Side-chain changes in a minibinder against a Bacillales radical SAM protein

The target was a radical SAM protein from Bacillales, possibly a single domain of it: MSNYFHYVERLGIEIPVLDVDWEAYPSEVRVEILLRWEQIRGAIPDRIMKLEASIIYKQNQLDREDDFPTSCRLNSEIADLASIINDLHLWFRVNQDLESKTHH

The starting design was an 88-residue minibinder: MTLEELPERVVRLFESFLEKFEEHIEREEEKYRETGSPDRSVPREEAEELYDEYDELYERFISEEDDEDEELLEEYERLRRRFLRRLR

A model of the two together, with the target as the first chain:
Amino acid sequence: MSNYFHYVERLGIEIPVLDVDWEAYPSEVRVEILLRWEQIRGAIPDRIMKLEASIIYKQNQLDREDDFPTSCRLNSEIADLASIINDLHLWFRVNQDLESKTHH
Amino acid sequence: MTLEELPERVVRLFESFLEKFEEHIEREEEKYRETGSPDRSVPREEAEELYDEYDELYERFISEEDDEDEELLEEYERLRRRFLRRLR
């Protein structure tokens, strides 16, 4: 069923993984992939909002943290969340032509 | 937070790290002046690991953005040099 999608735990969503060029798929398969991808893409804004809430929470902790090693850990966690948000924005921009998606 | 806002957020986060690092050093130096304690431990390992993470993240964000922000890039480079000077 999800032969064309792989769950990426870091992102918390499924990402399309295509084994051939987009044009090589039968049209019925392309429709199925696009419909599923639109469902997944539709959840990305909410995912980003939840990550932003986590950043705010951790930033408040960081602002009050006096232990330097702990502050480094919090800082690193916020930086990682920002990196995830960046990747989610890039995937959200992938349109119906999956061959044209932006690579980093 | 938008894709365009992320590079500046990363630079602000690095600046925040650097400020905490400098505050920590100042506190340890003050304790030494007040007590004469030989304990001048700076958590250099944690600071260096976080700096390496930022250096990698910075390269990734800058290399993937077509609209480079020269002012932000210069600011990050100044913050980097400021951090390295404090490591001695």
């Amino acid at each position: 069923m999800s032969n064309y999608f792989h769950y990426v735990e870091r992102l918390g969503i499924e990402i399309p993984v295509l084994d051939v060029d987009w044009e090589a798929y039968p049209s019925e398969v392309r429709v199925e992939i696009l419909l599923r991808w639109e469902q997944i893409r539709g959840a990305i804004p909410d995912r980003i909002m939840k990550l932003e809430a986590s950043i705010i929470y951790k930033q408040n902790q960081l602002d009050r943290e006096d232990d330097f090693p702990t502050s480094c850990r919090l800082n690193s966690e916020i930086a990682d969340l920002a990196s995830i948000i960046n990747d989610l924005h890039l995937w959200f921009r992938v349109n119906q032509d999956l061959e044209s998606k932006t690579h980093h | 937070m938008t894709l365009e806002e992320l590079p500046e957020r990363v630079v602000r986060l690095f600046e925040s790290f650097l400020e905490k690092f400098e505050e920590h050093i100042e506190r340890e130096e003050e304790k030494y002046r007040e007590t004469g304690s030989p304990d001048r431990s700076v958590p250099r390992e944690e600071a260096e690991e976080l700096y390496d993470e930022y250096d990698e993240l910075y390269e990734r964000f800058i290399s993937e953005e077509d609209d480079e922000d020269e002012e932000l890039l210069e600011e990050y480079e100044r913050l980097r040099r400021r951090f390295l000077r404090r490591l001695r």

The site was a mostly helical face of the target. At one end, target Leu62, Phe68, Pro69 and Cys72 offered a largely nonpolar surface. The middle ran through Asn75, Ser76, Ile78 and Ala79, and the other end was more polar, with Glu52, Asn86, Asp87 and His89. The binder laid its first two helices along this face. All structures and binding effects described here were computed, and none was measured.

The candidate M1R/F17E/K20I ranked far lower than the starting design. It yielded no reliable model of the complex. In the parent sequence, Phe17 had rested on target Phe68 and Cys72, Lys20 had hydrogen-bonded to the target backbone at Leu62 and Glu65, and Met1 had met target Glu52 and His89. A carboxylate on the nonpolar patch was a plausible liability, but the changes could not be separated.

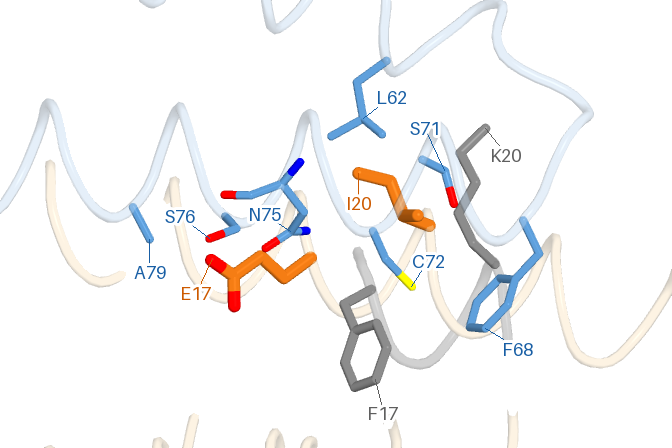
K20I and F17E laid onto the earlier design's pose near target Leu62, Phe68 and Cys72, with old side chains gray, new ones orange and target residues blue. Dashes in these pictures mark polar contacts in a single prediction; the text counts only contacts that most of the models share.

L13F/L50F/E53M was predicted to bind worse. Binder Leu13 had touched target Asn75, Ile78 and Ala79, whereas phenylalanine met Ile55 and Ile78 and lost the backbone hydrogen bond to Asn75. Binder Phe50 kept only target Ser76, giving up Cys72 and Asn75, and Met53 touched that serine without the glutamate's hydrogen bond. The added bulk may have fitted poorly against the target helix.

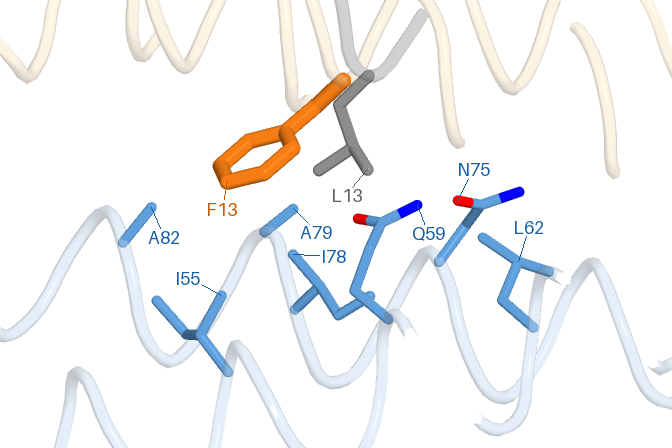
L13F beside target Ile55, Asn75, Ile78 and Ala79.

With L13N, the modelled interaction got much weaker. No dependable pose emerged. Asparagine is close to leucine in size, so the likely trouble was its polar amide, poorly suited to the space beside target Ile78 and Ala79.

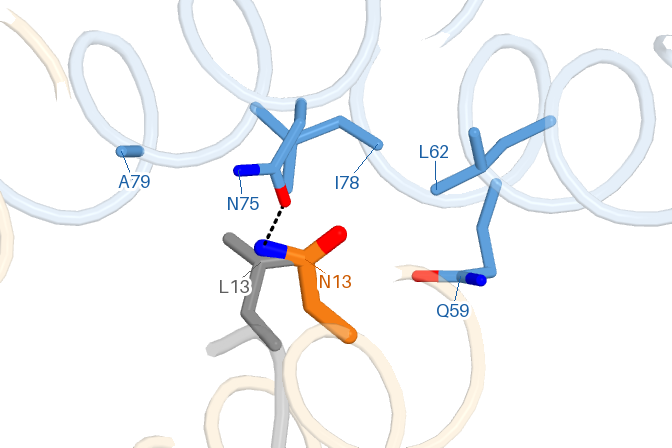
L13N near target Asn75, Ile78 and Ala79.

L50V was favored by the calculation and became the parent sequence. Valine retained leucine's contacts with target Cys72 and Asn75 but no longer reached Ser76. Farther off, binder Arg9 gained a salt bridge to target Glu52 and a hydrogen bond to Gln59, and binder Leu3 gained a backbone hydrogen bond to target His89. The shorter side chain perhaps let the whole binder settle more comfortably.

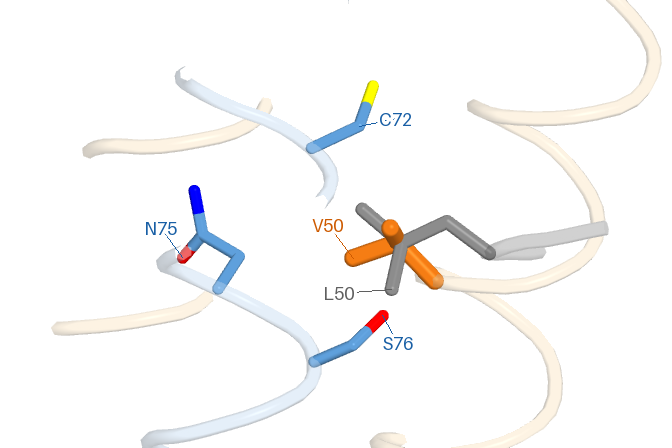
L50V facing target Cys72, Asn75 and Ser76.

E64A ranked lower than this new parent. Binder Glu64 had hydrogen-bonded to target Asn86, while alanine made no lasting contact. The bond from binder Leu3 to target His89 and the contact of binder Leu57 with target Ala82 also disappeared, suggesting that the glutamate helped steady this end of the interface.

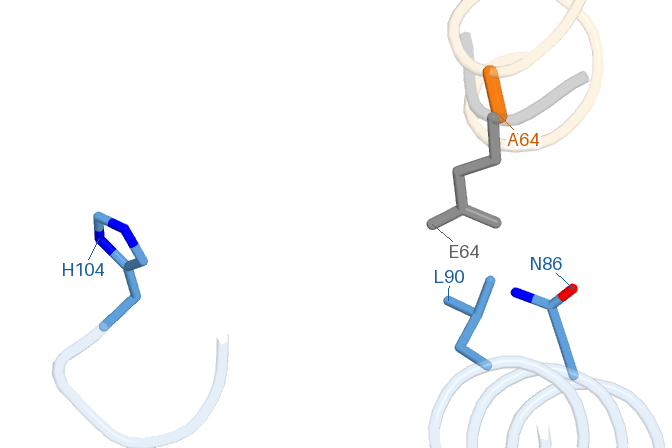
E64A near target Asn86, Leu90 and His104.

L3Q/E46F/Y54Q was disfavored. Binder Gln3 lay against target Glu52 instead of His89 and Arg93, and Met1 lost its hold on the target. Binder Gln54 preserved the hydrogen bond to target Asn75 but not the ring's packing on Asn75 and Ala79. Binder Phe46 added target Pro69 to the existing Cys72 contact, and binder Leu13 regained target Asn75 and Ala79, but these gains apparently did not cover the losses.

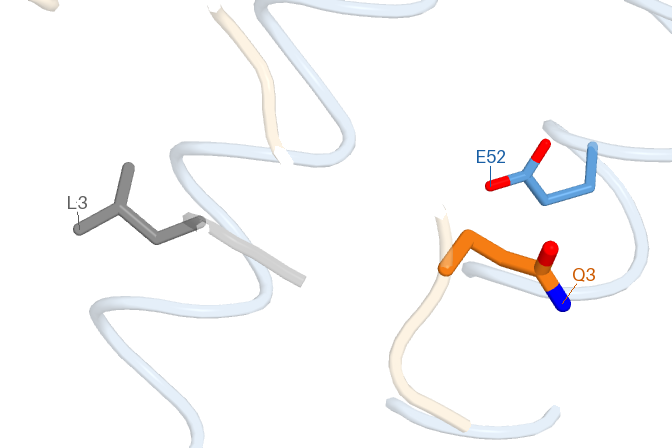
L3Q near target Glu52, with the old binder laid onto the new pose.

R9L/K20L/L57N was predicted to bind far worse. Binder Leu9 only grazed the target, without arginine's salt bridge to Glu52 or hydrogen bond to Gln59. Binder Leu20 exchanged lysine's contacts at target Leu62 and Glu65 for packing on Phe68. Binder Asn57 hydrogen-bonded to the backbone of target Ala79 but gave up leucine's packing on Ala82 and Ser83. Any of these could have contributed.

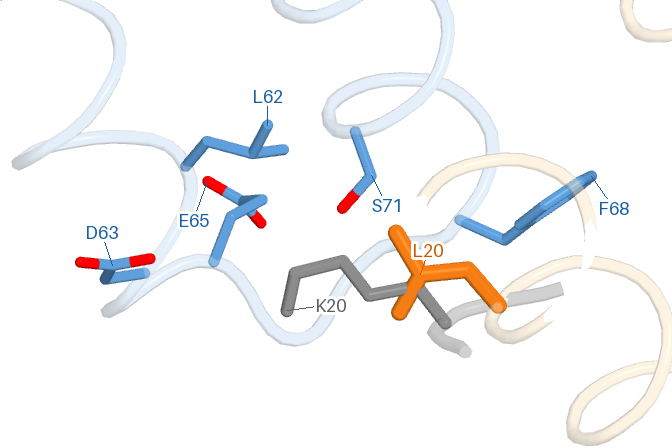
K20L among target Leu62, Glu65 and Phe68.

The calculation strongly disfavored L3R/F17S/K20L. There was no trustworthy pose to inspect. Serine could hardly replace the Phe17 ring across target Phe68, Cys72 and Asn75, and arginine put a positive charge where leucine had touched target Arg93. Both were reasonable suspects, though neither was isolated.

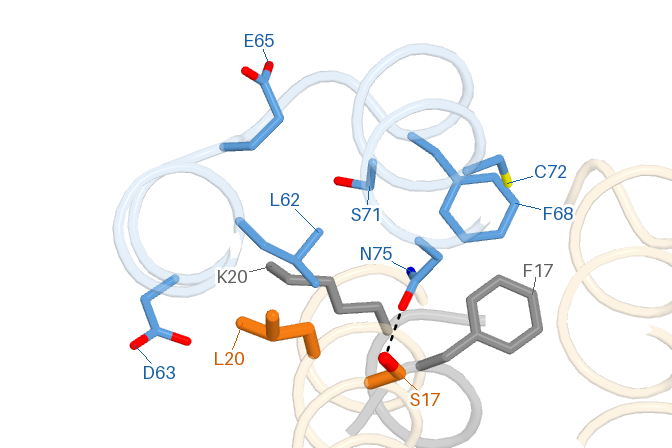
K20L and F17S near target Leu62, Phe68, Cys72 and Asn75.

H24F made the modelled interaction weaker. Histidine and phenylalanine both packed against target Phe68, so the contacts did not explain the difference.

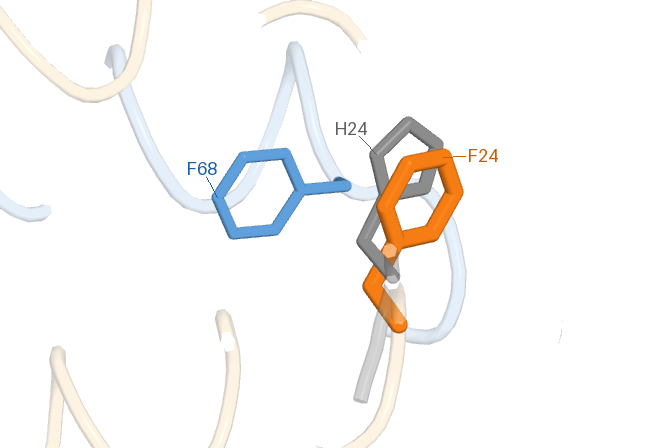
H24F next to target Phe68.

F61Y also ranked lower. Binder Phe61 had leaned on target Asn86, whereas tyrosine kept no steady contact. The added hydroxyl may have left the ring too long or too polar for that spot.

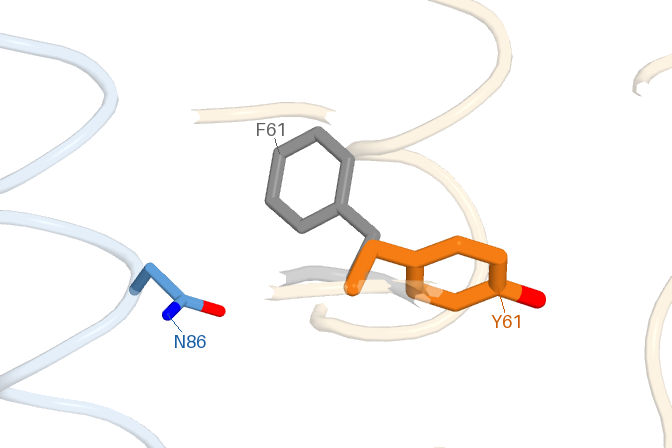
F61Y near target Asn86.

For L3E/Y54P/F61A, predicted binding was much worse. Binder Glu3 and Ala61 lost the contacts with target His89, Arg93 and Asn86, and Met1 came away too. Binder Pro54 scarcely reached target Asn75, to which tyrosine had hydrogen-bonded. Proline lacks a backbone NH and may also have distorted the binder's second helix.

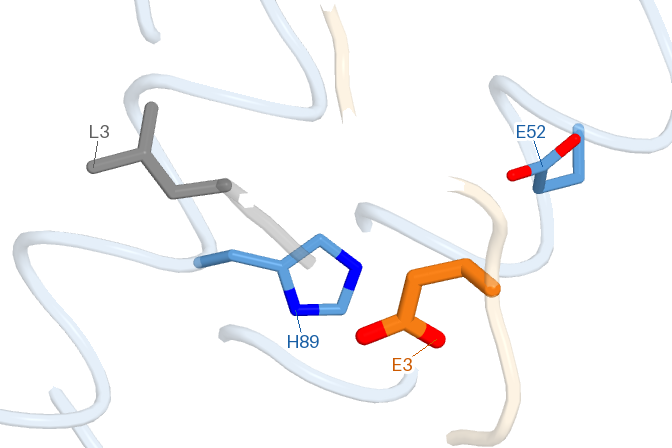
L3E near target Glu52 and His89, with the old binder laid onto the new pose.

F21Y ranked about level with the parent sequence, which was kept. Either ring packed on target Phe68, and the hydroxyl added no contact.

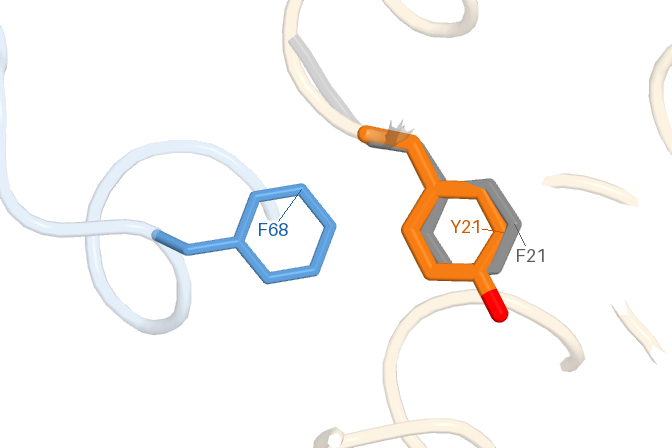
F21Y beside target Phe68.

L3T left predicted binding essentially unchanged and was not adopted. Threonine gave up leucine's contacts with target His89 and Arg93, and binder Met1 lost its backbone hydrogen bonds. The amino terminus therefore seemed to contribute little, which cast doubt on it as the cause of earlier setbacks.

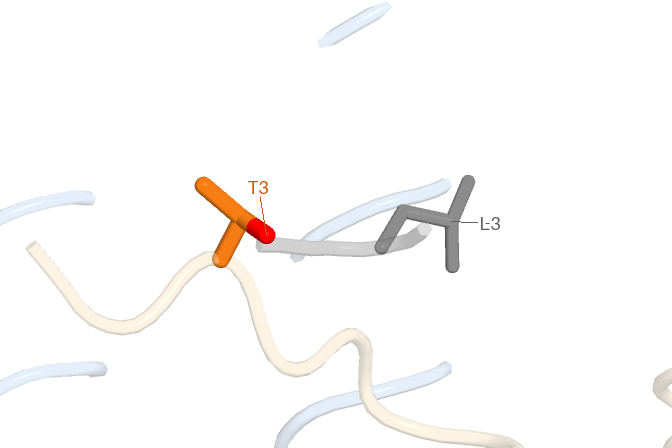
L3T with the old binder laid onto the new pose and no target residue close enough to draw.

L6E/Y54W/E64P ranked far lower. Binder Leu6 had packed on target Asn86, but glutamate sat near the like charge of target Glu52. Binder Trp54 covered target Ile78 and Ala79 without tyrosine's hydrogen bond to Asn75, and binder Pro64 lost the bond to target Asn86. Repulsion, lost polar contacts and a helical proline could all have played a part.

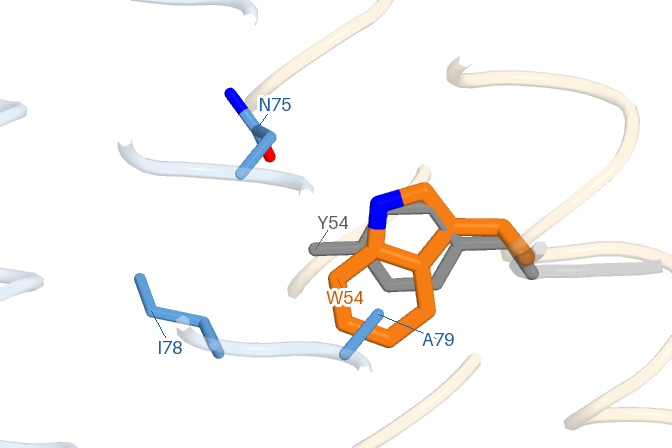
Y54W against target Asn75, Ile78 and Ala79.

K20L/E46L/F61V was predicted to bind better and became the parent sequence. Binder Leu20 stayed on target Leu62 without lysine's hydrogen bonds, Leu46 reached target Pro69 as well as Cys72, and Val61 maintained the contact with target Asn86. Binder Leu57 picked up target Ala79, while binder Val50 lost target Asn75 and binder Glu64 lost its bond to Asn86. Replacing charges with leucines around the nonpolar patch plausibly helped, although no single change could be credited. K20L had also appeared in two much lower-ranked candidates, which pointed to its companions as the problem there.

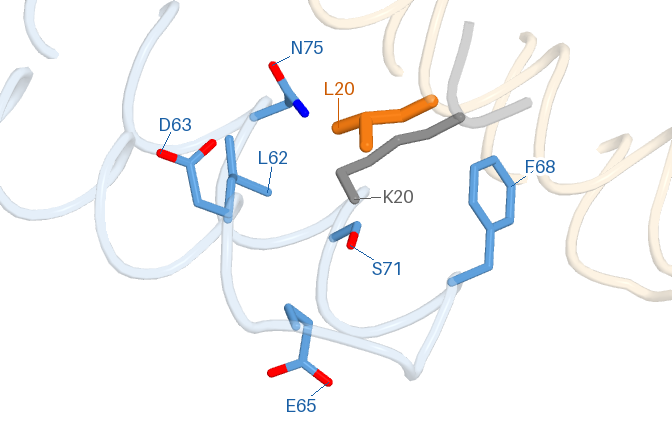
K20L beside target Leu62, Glu65 and Phe68.

E30R made no appreciable difference to the ranking, and the parent sequence stood. Neither side chain held a contact with the target, which probably explained the indifference to charge reversal.

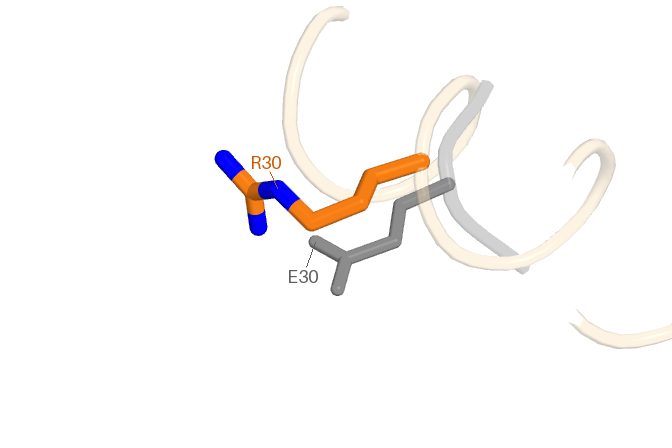
E30R, with no target residue near enough to be drawn.

With R9K, the modelled interaction stayed about as strong, and arginine was retained. Lysine lost the salt bridge to target Glu52 and merely brushed Gln59, so that bridge appeared dispensable.

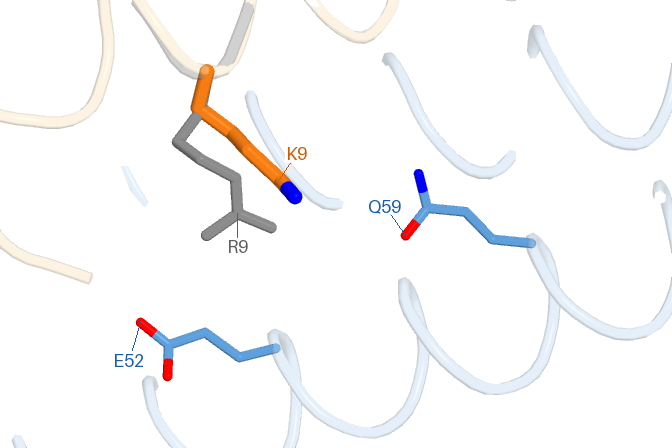
R9K near target Glu52 and Gln59.

P43A/A47G/S63A ranked about the same and was not carried forward. Binder Ala43 packed on target Phe68 as proline had, Gly47 lost that contact, and position 63 remained clear of the target. Binder Leu20 and Leu46 took up contact with target Phe68 while binder Phe17 lost Phe68 and Cys72, suggesting that neighbors could share the covering of this patch.

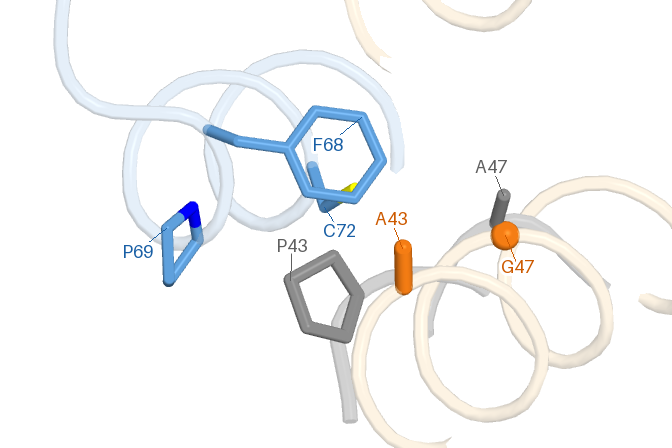
A47G and P43A near target Phe68, Pro69 and Cys72.

L3F was neither favored nor disfavored, so leucine stayed. The ring kept the contacts with target His89 and Arg93 and added Leu90, but the extra packing brought no predicted benefit.

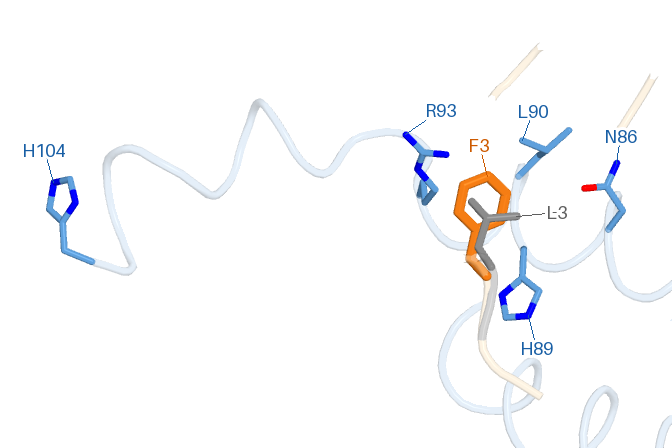
L3F near target His89, Leu90 and Arg93.

The best design overall carried K20L/E46L/L50V/F61V and ranked far higher than the start, with a confidently predicted interface: MTLEELPERVVRLFESFLELFEEHIEREEEKYRETGSPDRSVPRELAEEVYDEYDELYERVISEEDDEDEELLEEYERLRRRFLRRLR

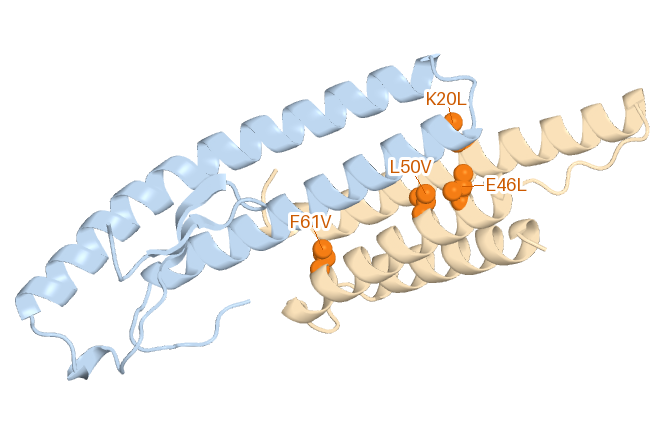
The final complex, with the target pale blue, the binder pale orange and side chains that differ from the start as orange spheres.

The predictions favored a binder that covered target Leu62, Phe68, Pro69 and Cys72 with mostly nonpolar side chains: Phe17, leucines at 20 and 46, and a compact valine at 50. Position 21 accepted phenylalanine or tyrosine, while histidine was preferred to phenylalanine at 24. Mid-site, the favored design had Leu13 against target Ile78, Tyr54 both packing on and hydrogen-bonding to target Asn75, and Leu57 over target Ala79 and Ala82. Near target Asn86, it kept nonpolar residues at 6 and 61 and glutamate at 64. Binder Glu53 and Arg60 supplied polar contacts to target Ser76, Ser83 and Asp87, though neither was tested alone. Positions 3, 9 and 30 tolerated the single changes tried.

The clearest things to avoid, according to the calculation, were asparagine at 13 and, less severely, tyrosine at 61 or alanine at 64. Polar residues at 17 or 57, more bulk at 13 and 50, replacement of Tyr54, an acid near target Glu52 and new prolines in the second helix were also disfavored, but only in combinations, so those cautions were less certain.